# Editing a nanobody against an Enterococcus faecalis deacetylase

The target is the NAD-dependent protein deacetylase from Enterococcus faecalis.

Target sequence: MQDITQAEAIHWLATQQKITFLTGAGISTASGVPDYRSLKGVYQGIQQPEYLLSRTCLKTEPEKFYQFVKTLYHPDAQPNIIHQKMAQLEQMKRGKIVSQNIDGLHRKAGSQEVVDFHGNLYECYCQTCGATVPWQDYLLSDRHADCHGQIRPAITLYEEGLSEEAIEKAIQAVASADLIVIVGTSFQVHPFCDLIHYKQPTATILAINQTPLFLQQPYYFLEAKAETIFAELTIKE

Starting nanobody, numbered sequentially along the chain: QLQLVESGGGLVQAGGSMRLSCAASRNVFYFSMGWHRQAPGKQRELVAKIRFGETDYADSVKGRFTISRDNTKNTVYLQMNSLKVEDTAVYYCAAKLFGSTRTYWGQGTQVTVSS

Structure prediction before any mutation:
């Protein structure tokens, strides 16, 4: 691990032509979307979020799953400066985005090719008939009116495998980069953290986080709140 | 969809060598590729796997078997040297995309090592 200055990190973001962003929940807290894995006191007496977002919970305790998953919806949340700057870089074909987040805020910021590595809360479907269901209808009932099947969001639950399409797109994004920027995540959750193994040997890793990452290869570390860094980034068209 | 077709199996004397091939129906550059084997009455066991050139081997075959891949031909190989009667099994090619729960299997090829 090697520390980097804010000025150097901003210079890299401003000048590199092949950037891949690996983003986690920490980039969305400035938009009012909490990292539910860190909200211990708000849900006292509730089982851990990992169980509540598991295939087992959906199957065996569907009402408990439904009540918890509804708390994850923030339809009025707006993209912050981090999402906006990454969308600008994507539009200039300088940036690619692979995100753990299910909040849809990268897409709301205008990013059109983001890899939703764990899926998207605002895409819902019926498990029985496969029909797409508007997320607004899901918030009213977890039962499909037409076939009475169980509706769910198109997110990867604990105990489930990721979409092969999402994995392939994520790997391609990482493999194409000269600069990989890890933002708003401790980078400890498999398989997202394993994406780093697909980088080119010459690619540089920059982590922007409030604490160092547990990464077994060389990387540059900037101890900062990401919103501060991206607010000071000027992207010249 | 991914299809895997093994070839190269057959009968070989103990101490001999054999090379198995696994042809994939599409580009498998990003897949973890491996060979498993199943002897009669036993569970299928991992023999060798390769991911980005990193290889891993079962202890029983280390130093005797070598896994390799040719991405231009979408083919994975298992070079088996110093074969023992205990290596007799059906050998299966496997492919798994990292982070997926799905493993793709070939139909298997028989390797028989005679004394």
């Amino acid at each position: 691990m090697q520390d980097i200055t804010q000025a150097e990190a901003i210079h890299w973001l401003a000048t590199q032509q092949k950037i891949t962003f690996l983003t986690g929940a920490g980039i969305s807290t400035a938009s009012g979307v909490p990292d539910y894995r860190s909200l211990k006191g708000v849900y006292q007496g509730i089982q851990q979020p990992e169980y509540l977002l598991s295939r087992t919970c959906l199957k065996t305790e569907p009402e408990k799953f439904y009540q918890f998953v509804k708390t994850l919806y923030h339809p009025d949340a707006q993209p912050n400066i981090i999402h906006q700057k990454m969308a600008q870089l994507e539009q200039m074909k300088r940036g690619k985005i692979v995100s753990q987040n299910i909040d849809g805020l990268h897409r709301k910021a205008g990013s059109q090719e983001v890899v939703d590595f764990h899926g998207n809360l605002y895409e819902c479907y019926c498990q029985t008939c496969g029909a797409t269901v508007p997320w607004q209808d899901y918030l009213l009932s977890d039962r499909h009116a037409d076939c009475h099947g169980q509706i769910r969001p198109a997110i990867t639950l604990y105990e489930e495998g990721l979409s092969e399409e999402a994995i392939e797109k994520a790997i391609q994004a990482v493999a194409s980069a000269d600069l990989i920027v890890i933002v708003g995540t401790s980078f400890q959750v498999h398989p997202f953290c394993d994406l780093i193994h697909y980088k080119q040997p010459t690619a540089t890793i920059l982590a922007i986080n409030q604490t160092p990452l547990f990464l077994q290869q060389p990387y540059y570390f900037l101890e900062a709140k990401a919103e501060t860094i991206f607010a000071e980034l000027t992207i010249k068209e | 969809q991914l299809q895997l077709v093994e070839s190269g199996g057959g009968l070989v004397q103990a101490g001999g060598s054999m090379r198995l091939s696994c042809a994939a129906s599409r580009n498998v550059f990003y897949f973890s590729m491996g060979w498993h084997r199943q002897a009669p009455g036993k569970q299928r066991e991992l023999v060798a796997k390769i991911r980005f050139g990193e290889t891993d081997y079962a202890d029983s075959v280390k130093g005797r078997f070598t896994i390799s891949r040719d991405n231009t031909k979408n083919t994975v190989y298992l070079q088996m040297n110093s074969l023992k009667v205990e290596d007799t099994a059906v050998y299966y090619c496997a492919a798994k995309l990292f982070g997926s729960t799905r493993t793709y299997w070939g139909q298997g090829t028989q390797v028989t090592v005679s004394s």

All structures and effects on binding here come from computation rather than experiment.

## F29R, Y30R, T101R and T103E

This variant combines F29R and Y30R in the binder's CDR1 with T101R and T103E in CDR3, and it ranks lower than the start. Neither design can be placed reliably on the target, so contacts cannot tell us which new charge is responsible. The start remains the parent sequence, the best design so far and the basis for the next variant.

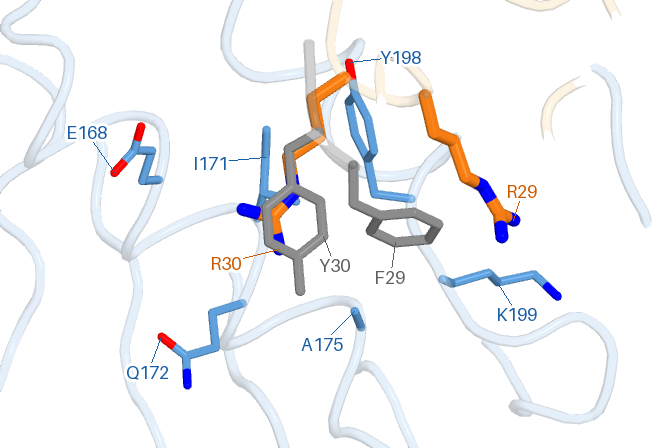
Binder edits Y30R and F29R are shown with old side chains in gray, new ones in orange, and target residues including E168, I171 and Y198 in blue. Only one of the repeated predictions is pictured each time, with dashes for its possible hydrogen bonds; the text goes by what most predictions agree on, which may be fewer bonds.

## Y30G, F52S, G99V and Y104K

Together, Y30G, F52S, G99V and Y104K, spread over all three CDRs, are predicted to diminish binding. Removing three aromatic rings may sacrifice useful packing surface, but the binding mode is still unresolved, so that is only a guess.

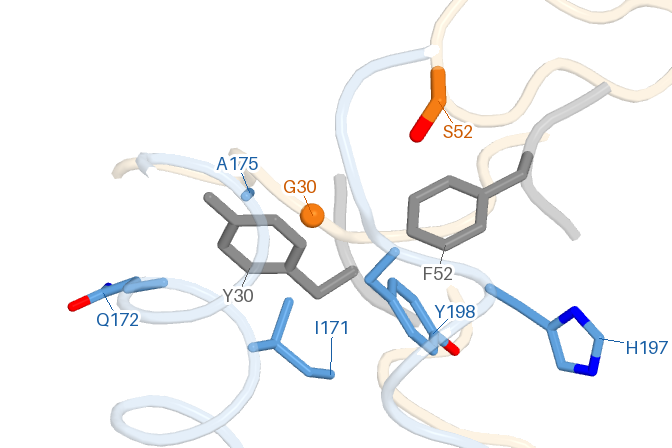
Y30G and F52S appear with target residues including I171, H197 and Y198.

## Y30E, R51K, S100G and T103I

The variant with Y30E in CDR1, R51K in CDR2, and S100G and T103I in CDR3 is inferior by the score. It gives no dependable model of the complex, and no single edit can be blamed.

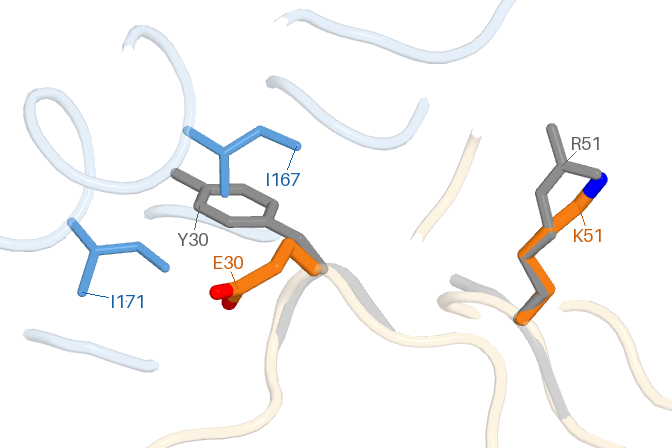
Y30E and R51K are drawn with target I167 and I171, with the old binder superimposed on the new pose.

## G99I

On its own, G99I in CDR3 is expected to hurt. Glycine permits backbone shapes that β-branched isoleucine disfavors, which could matter in a loop, though there are no trustworthy contacts to check.

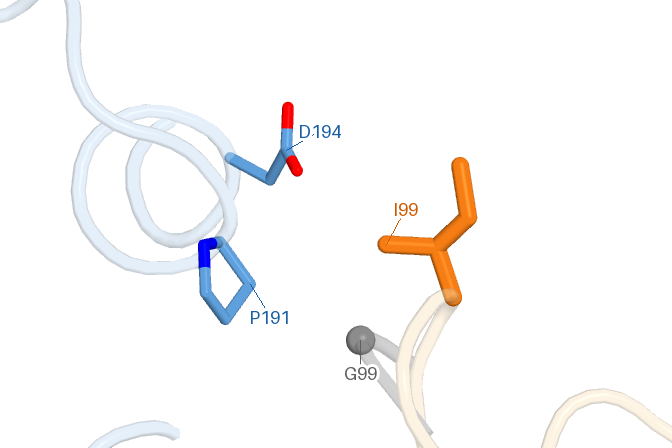
G99I is shown with target P191 and D194, with the old binder overlaid on the new pose.

## L97I

The CDR3 edit L97I ranks lower than the parent sequence. It keeps the side chain's size and hydrophobicity while moving the branch toward the backbone. With the binder's placement uncertain, the loss goes unexplained.

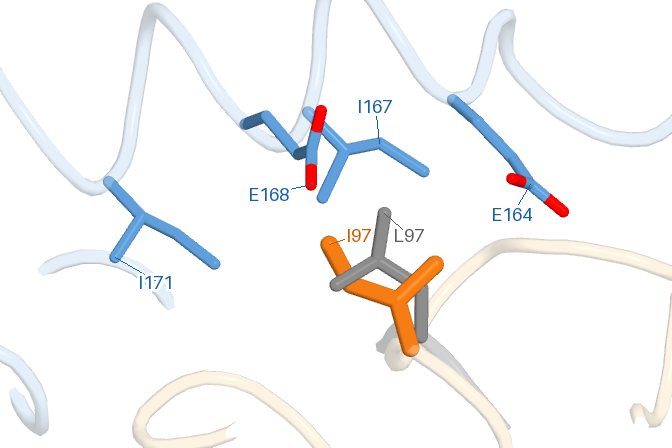
L97I appears alongside target E164, I167, E168 and I171.

## G99L

Putting leucine into CDR3 with G99L is predicted to be harmful, again without a reliable structure. Since leucine and isoleucine both lose to glycine, added bulk or lost flexibility is a likelier cause than β-branching alone.

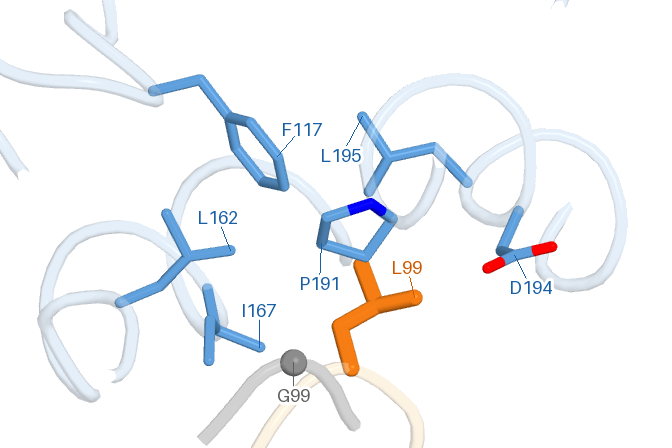
G99L is drawn with target residues including F117, L162 and L195.

## F29R

Taken alone, F29R in CDR1 is predicted to boost binding, and this variant becomes the parent sequence. The nanobody now settles into a definite position, yet its R29 makes no consistent contact with the target. Contacts therefore don't explain the gain; perhaps a charged side chain suits an exposed position better than phenylalanine. The same edit was in the first losing combination, so a group can conceal a useful member.

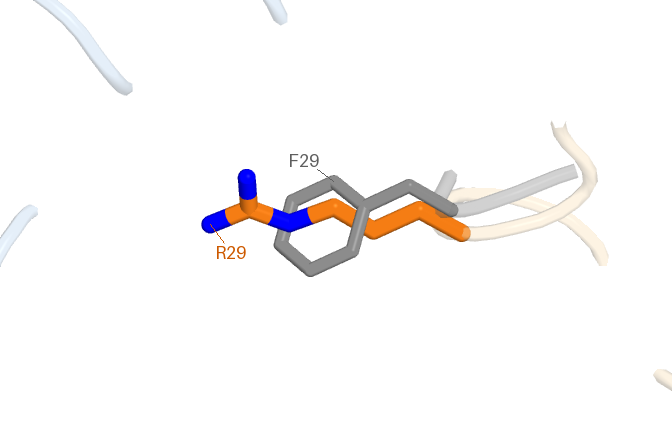
F29R is shown with no target residue near enough to draw.

## Y30I

The neighboring edit, Y30I, is superior by the score and joins F29R in the parent sequence. Binder Y30 rests against target I171 and Y198, with a hydrogen bond from its backbone to Y198. I30 keeps all of this and also packs against target E168. A compact aliphatic group may fit this helical surface better, since even glutamate offers methylene groups for packing.

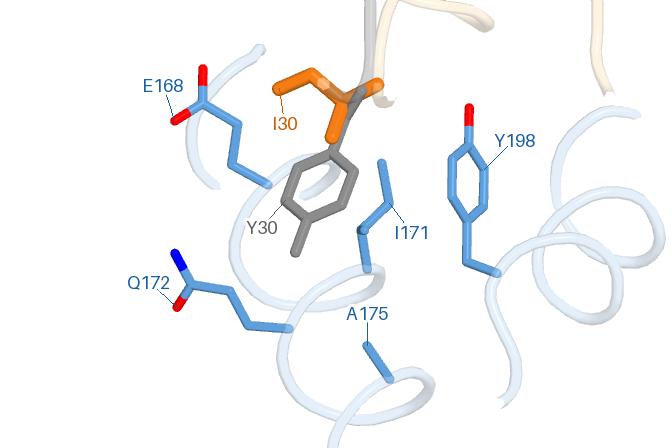
Y30I appears with target residues including E168, I171 and Y198.

## F98P

In CDR3, F98P is predicted to diminish binding and is dropped. Binder F98 nestles among target I167, I171, P191, D194, L195 and Y198, a largely hydrophobic patch formed by helices. Proline only grazes I167, P191 and Y198. Binder R102 gains contact with target E164, but that apparently cannot make up for the missing ring.

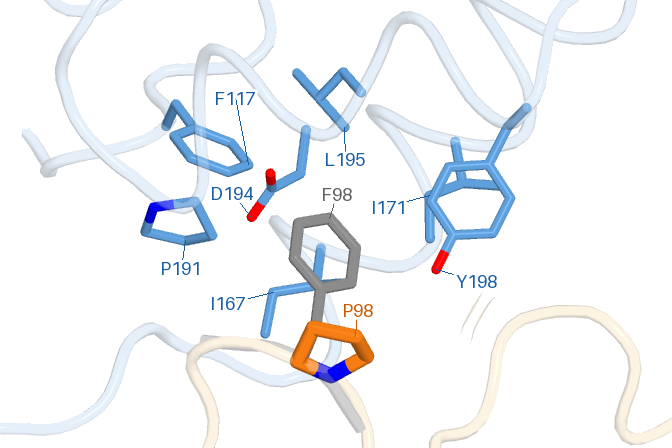
F98P is drawn among target residues including I167, P191, L195 and Y198.

## S32I, M33V, R51K and T101L

Combining S32I and M33V in CDR1, R51K in CDR2 and T101L in CDR3 gives a variant that ranks far higher. All four edits enter the parent sequence.

Binder T101 only brushes target loop residues E160 and G161, whereas L101 sits firmly against them, plausibly because leucine reaches farther and glycine leaves the backbone accessible. R51K gives up a salt bridge to target D194, and positions 32 and 33 make no lasting target contact before or after. Elsewhere, binder F98 now reaches target F117, while binder I30 loses its packing against Y198.

Better CDR3 packing is a reasonable explanation, but no edit is isolated here, and those without contacts could act by reshaping the loops.

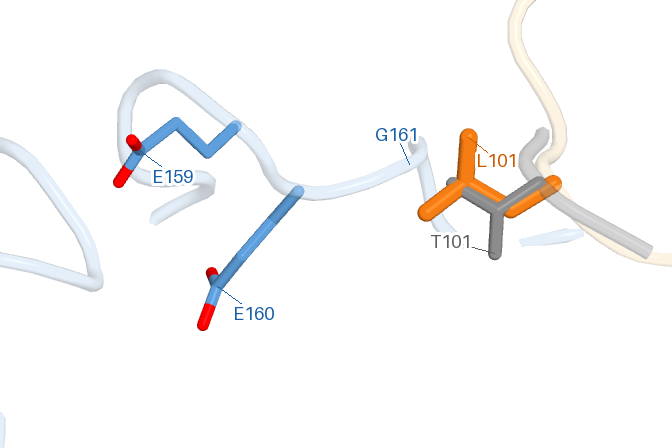
T101L is shown beside target E159, E160 and G161.

## F98E

Introducing a charge with F98E is expected to hurt, so the parent sequence stands. Glutamate keeps contact with target P191 and D194 but loses F117, I167, I171, L195 and Y198. It also puts a negative charge near that of D194. Binder R29 and I30 gain packing against target Y198, and binder S100 against E164, but lost hydrophobic contact and repulsion probably outweigh those gains.

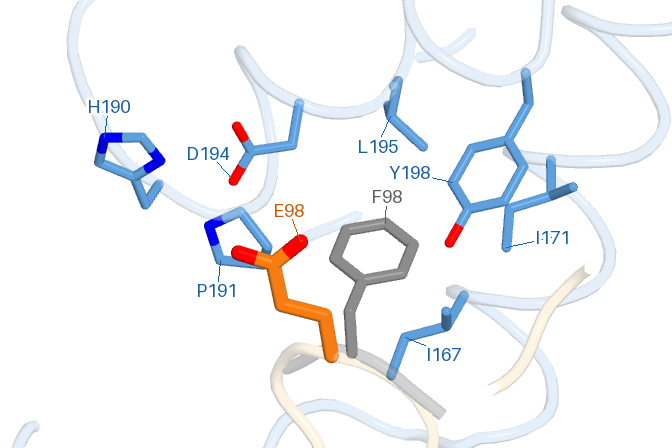
F98E appears with target residues including P191, D194 and Y198.

## F52N, L97I, F98I and S100Y

The variant carrying F52N in CDR2 and L97I, F98I and S100Y in CDR3 ranks far lower and is discarded. In the parent sequence, binder F52 lies against target D194, H197 and Y198, and binder L97 against E164, I167 and E168. F98 fills the hydrophobic patch, and S100 hydrogen-bonds to target E164. After the edits, no credible binding mode remains. Disturbing so many supports at once likely explains this, although their shares cannot be separated.

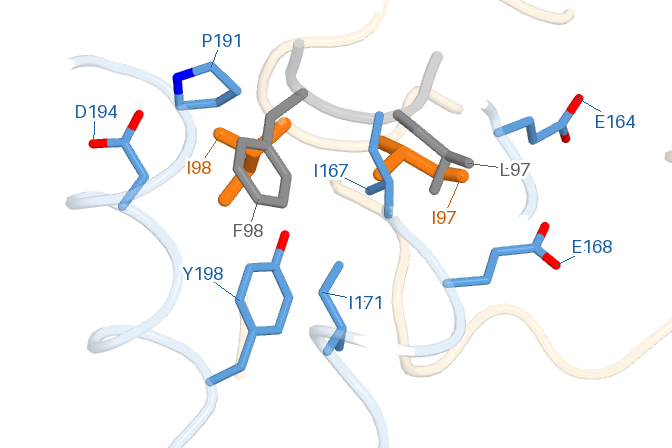
F98I and L97I are drawn with target residues including E164, I167, I171 and Y198.

## S100G

By itself, S100G in CDR3 is predicted to diminish binding sharply, so serine stays. Its hydrogen bond to target E164 disappears, and glycine merely skims I167. The changes spread: binder I30 loses its backbone hydrogen bond to Y198, L97 loses target E168, and F98 loses target F117. A new salt bridge from binder R26 to E164 does not rescue the variant. Serine may be holding CDR3 in a shape that the wider interface depends on.

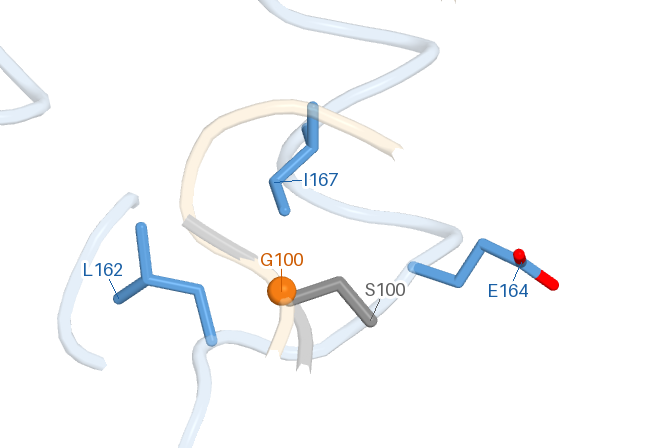
S100G is shown with target L162, E164 and I167.

## R29I

Back in CDR1, R29I is inferior by the score and is not kept. Binder R29 has only a glancing contact with target Y198 in this parent sequence, and I29 has no persistent one, although binder I30 regains packing against Y198. These contacts explain little. Both phenylalanine and isoleucine lose to arginine, which suggests that this position disfavors hydrophobic side chains.

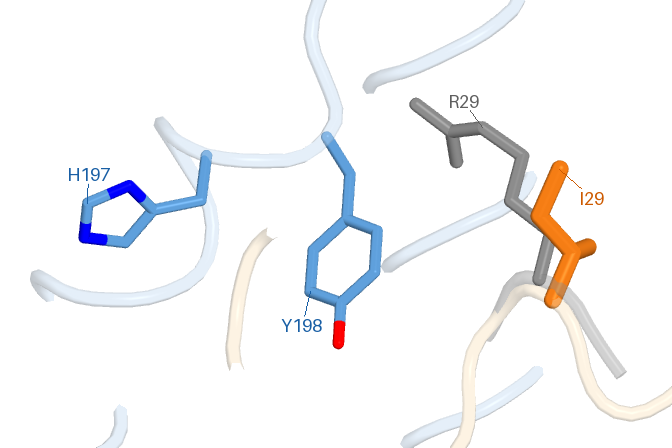
R29I appears with target H197 and Y198.

## What this target wants from a binder

The best design carries F29R, Y30I, S32I, M33V, R51K and T101L. It ranks far higher than the start and has a confidently predicted interface.

Final sequence: QLQLVESGGGLVQAGGSMRLSCAASRNVRIFIVGWHRQAPGKQRELVAKIKFGETDYADSVKGRFTISRDNTKNTVYLQMNSLKVEDTAVYYCAAKLFGSLRTYWGQGTQVTVSS

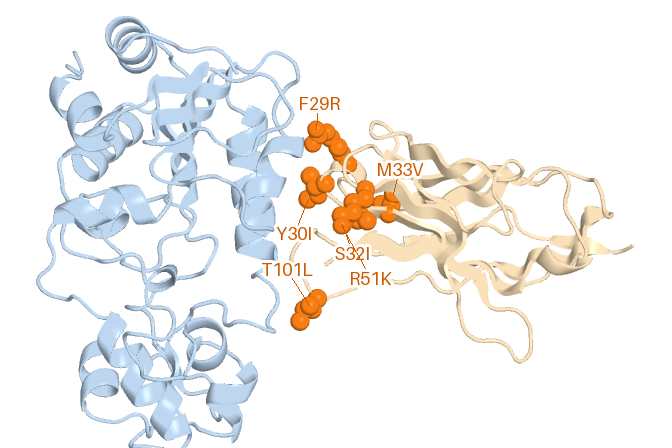
The whole final complex shows the target in pale blue and the binder in pale orange, with side chains that differ from the start as orange spheres.

The predictions favor a large hydrophobic side chain at binder position 98, where phenylalanine meets target F117, I167, I171, P191, L195 and Y198. Around it, the favored design has aromatic F52 against target H197 and Y198, aliphatic I30 and L97 along the helix bearing E168, and L101 on the loop at E160 and G161.

Polar contacts complete the modelled interface. Binder S100 and Y104 hydrogen-bond to target E164, binder R26 forms a salt bridge with E168, and the backbones of binder G99 and I30 hydrogen-bond to L162 and Y198, respectively. The small hydroxyl side chain at 100 has the clearest support, while R26 is never edited and Y104 is never edited alone.

The predictions argue against proline or a negative charge at 98, glycine at 100, and hydrophobic residues at 29. They also disfavor bulk at 99 and isoleucine at 97, though those single edits are assessed only in the poorly placed starting design.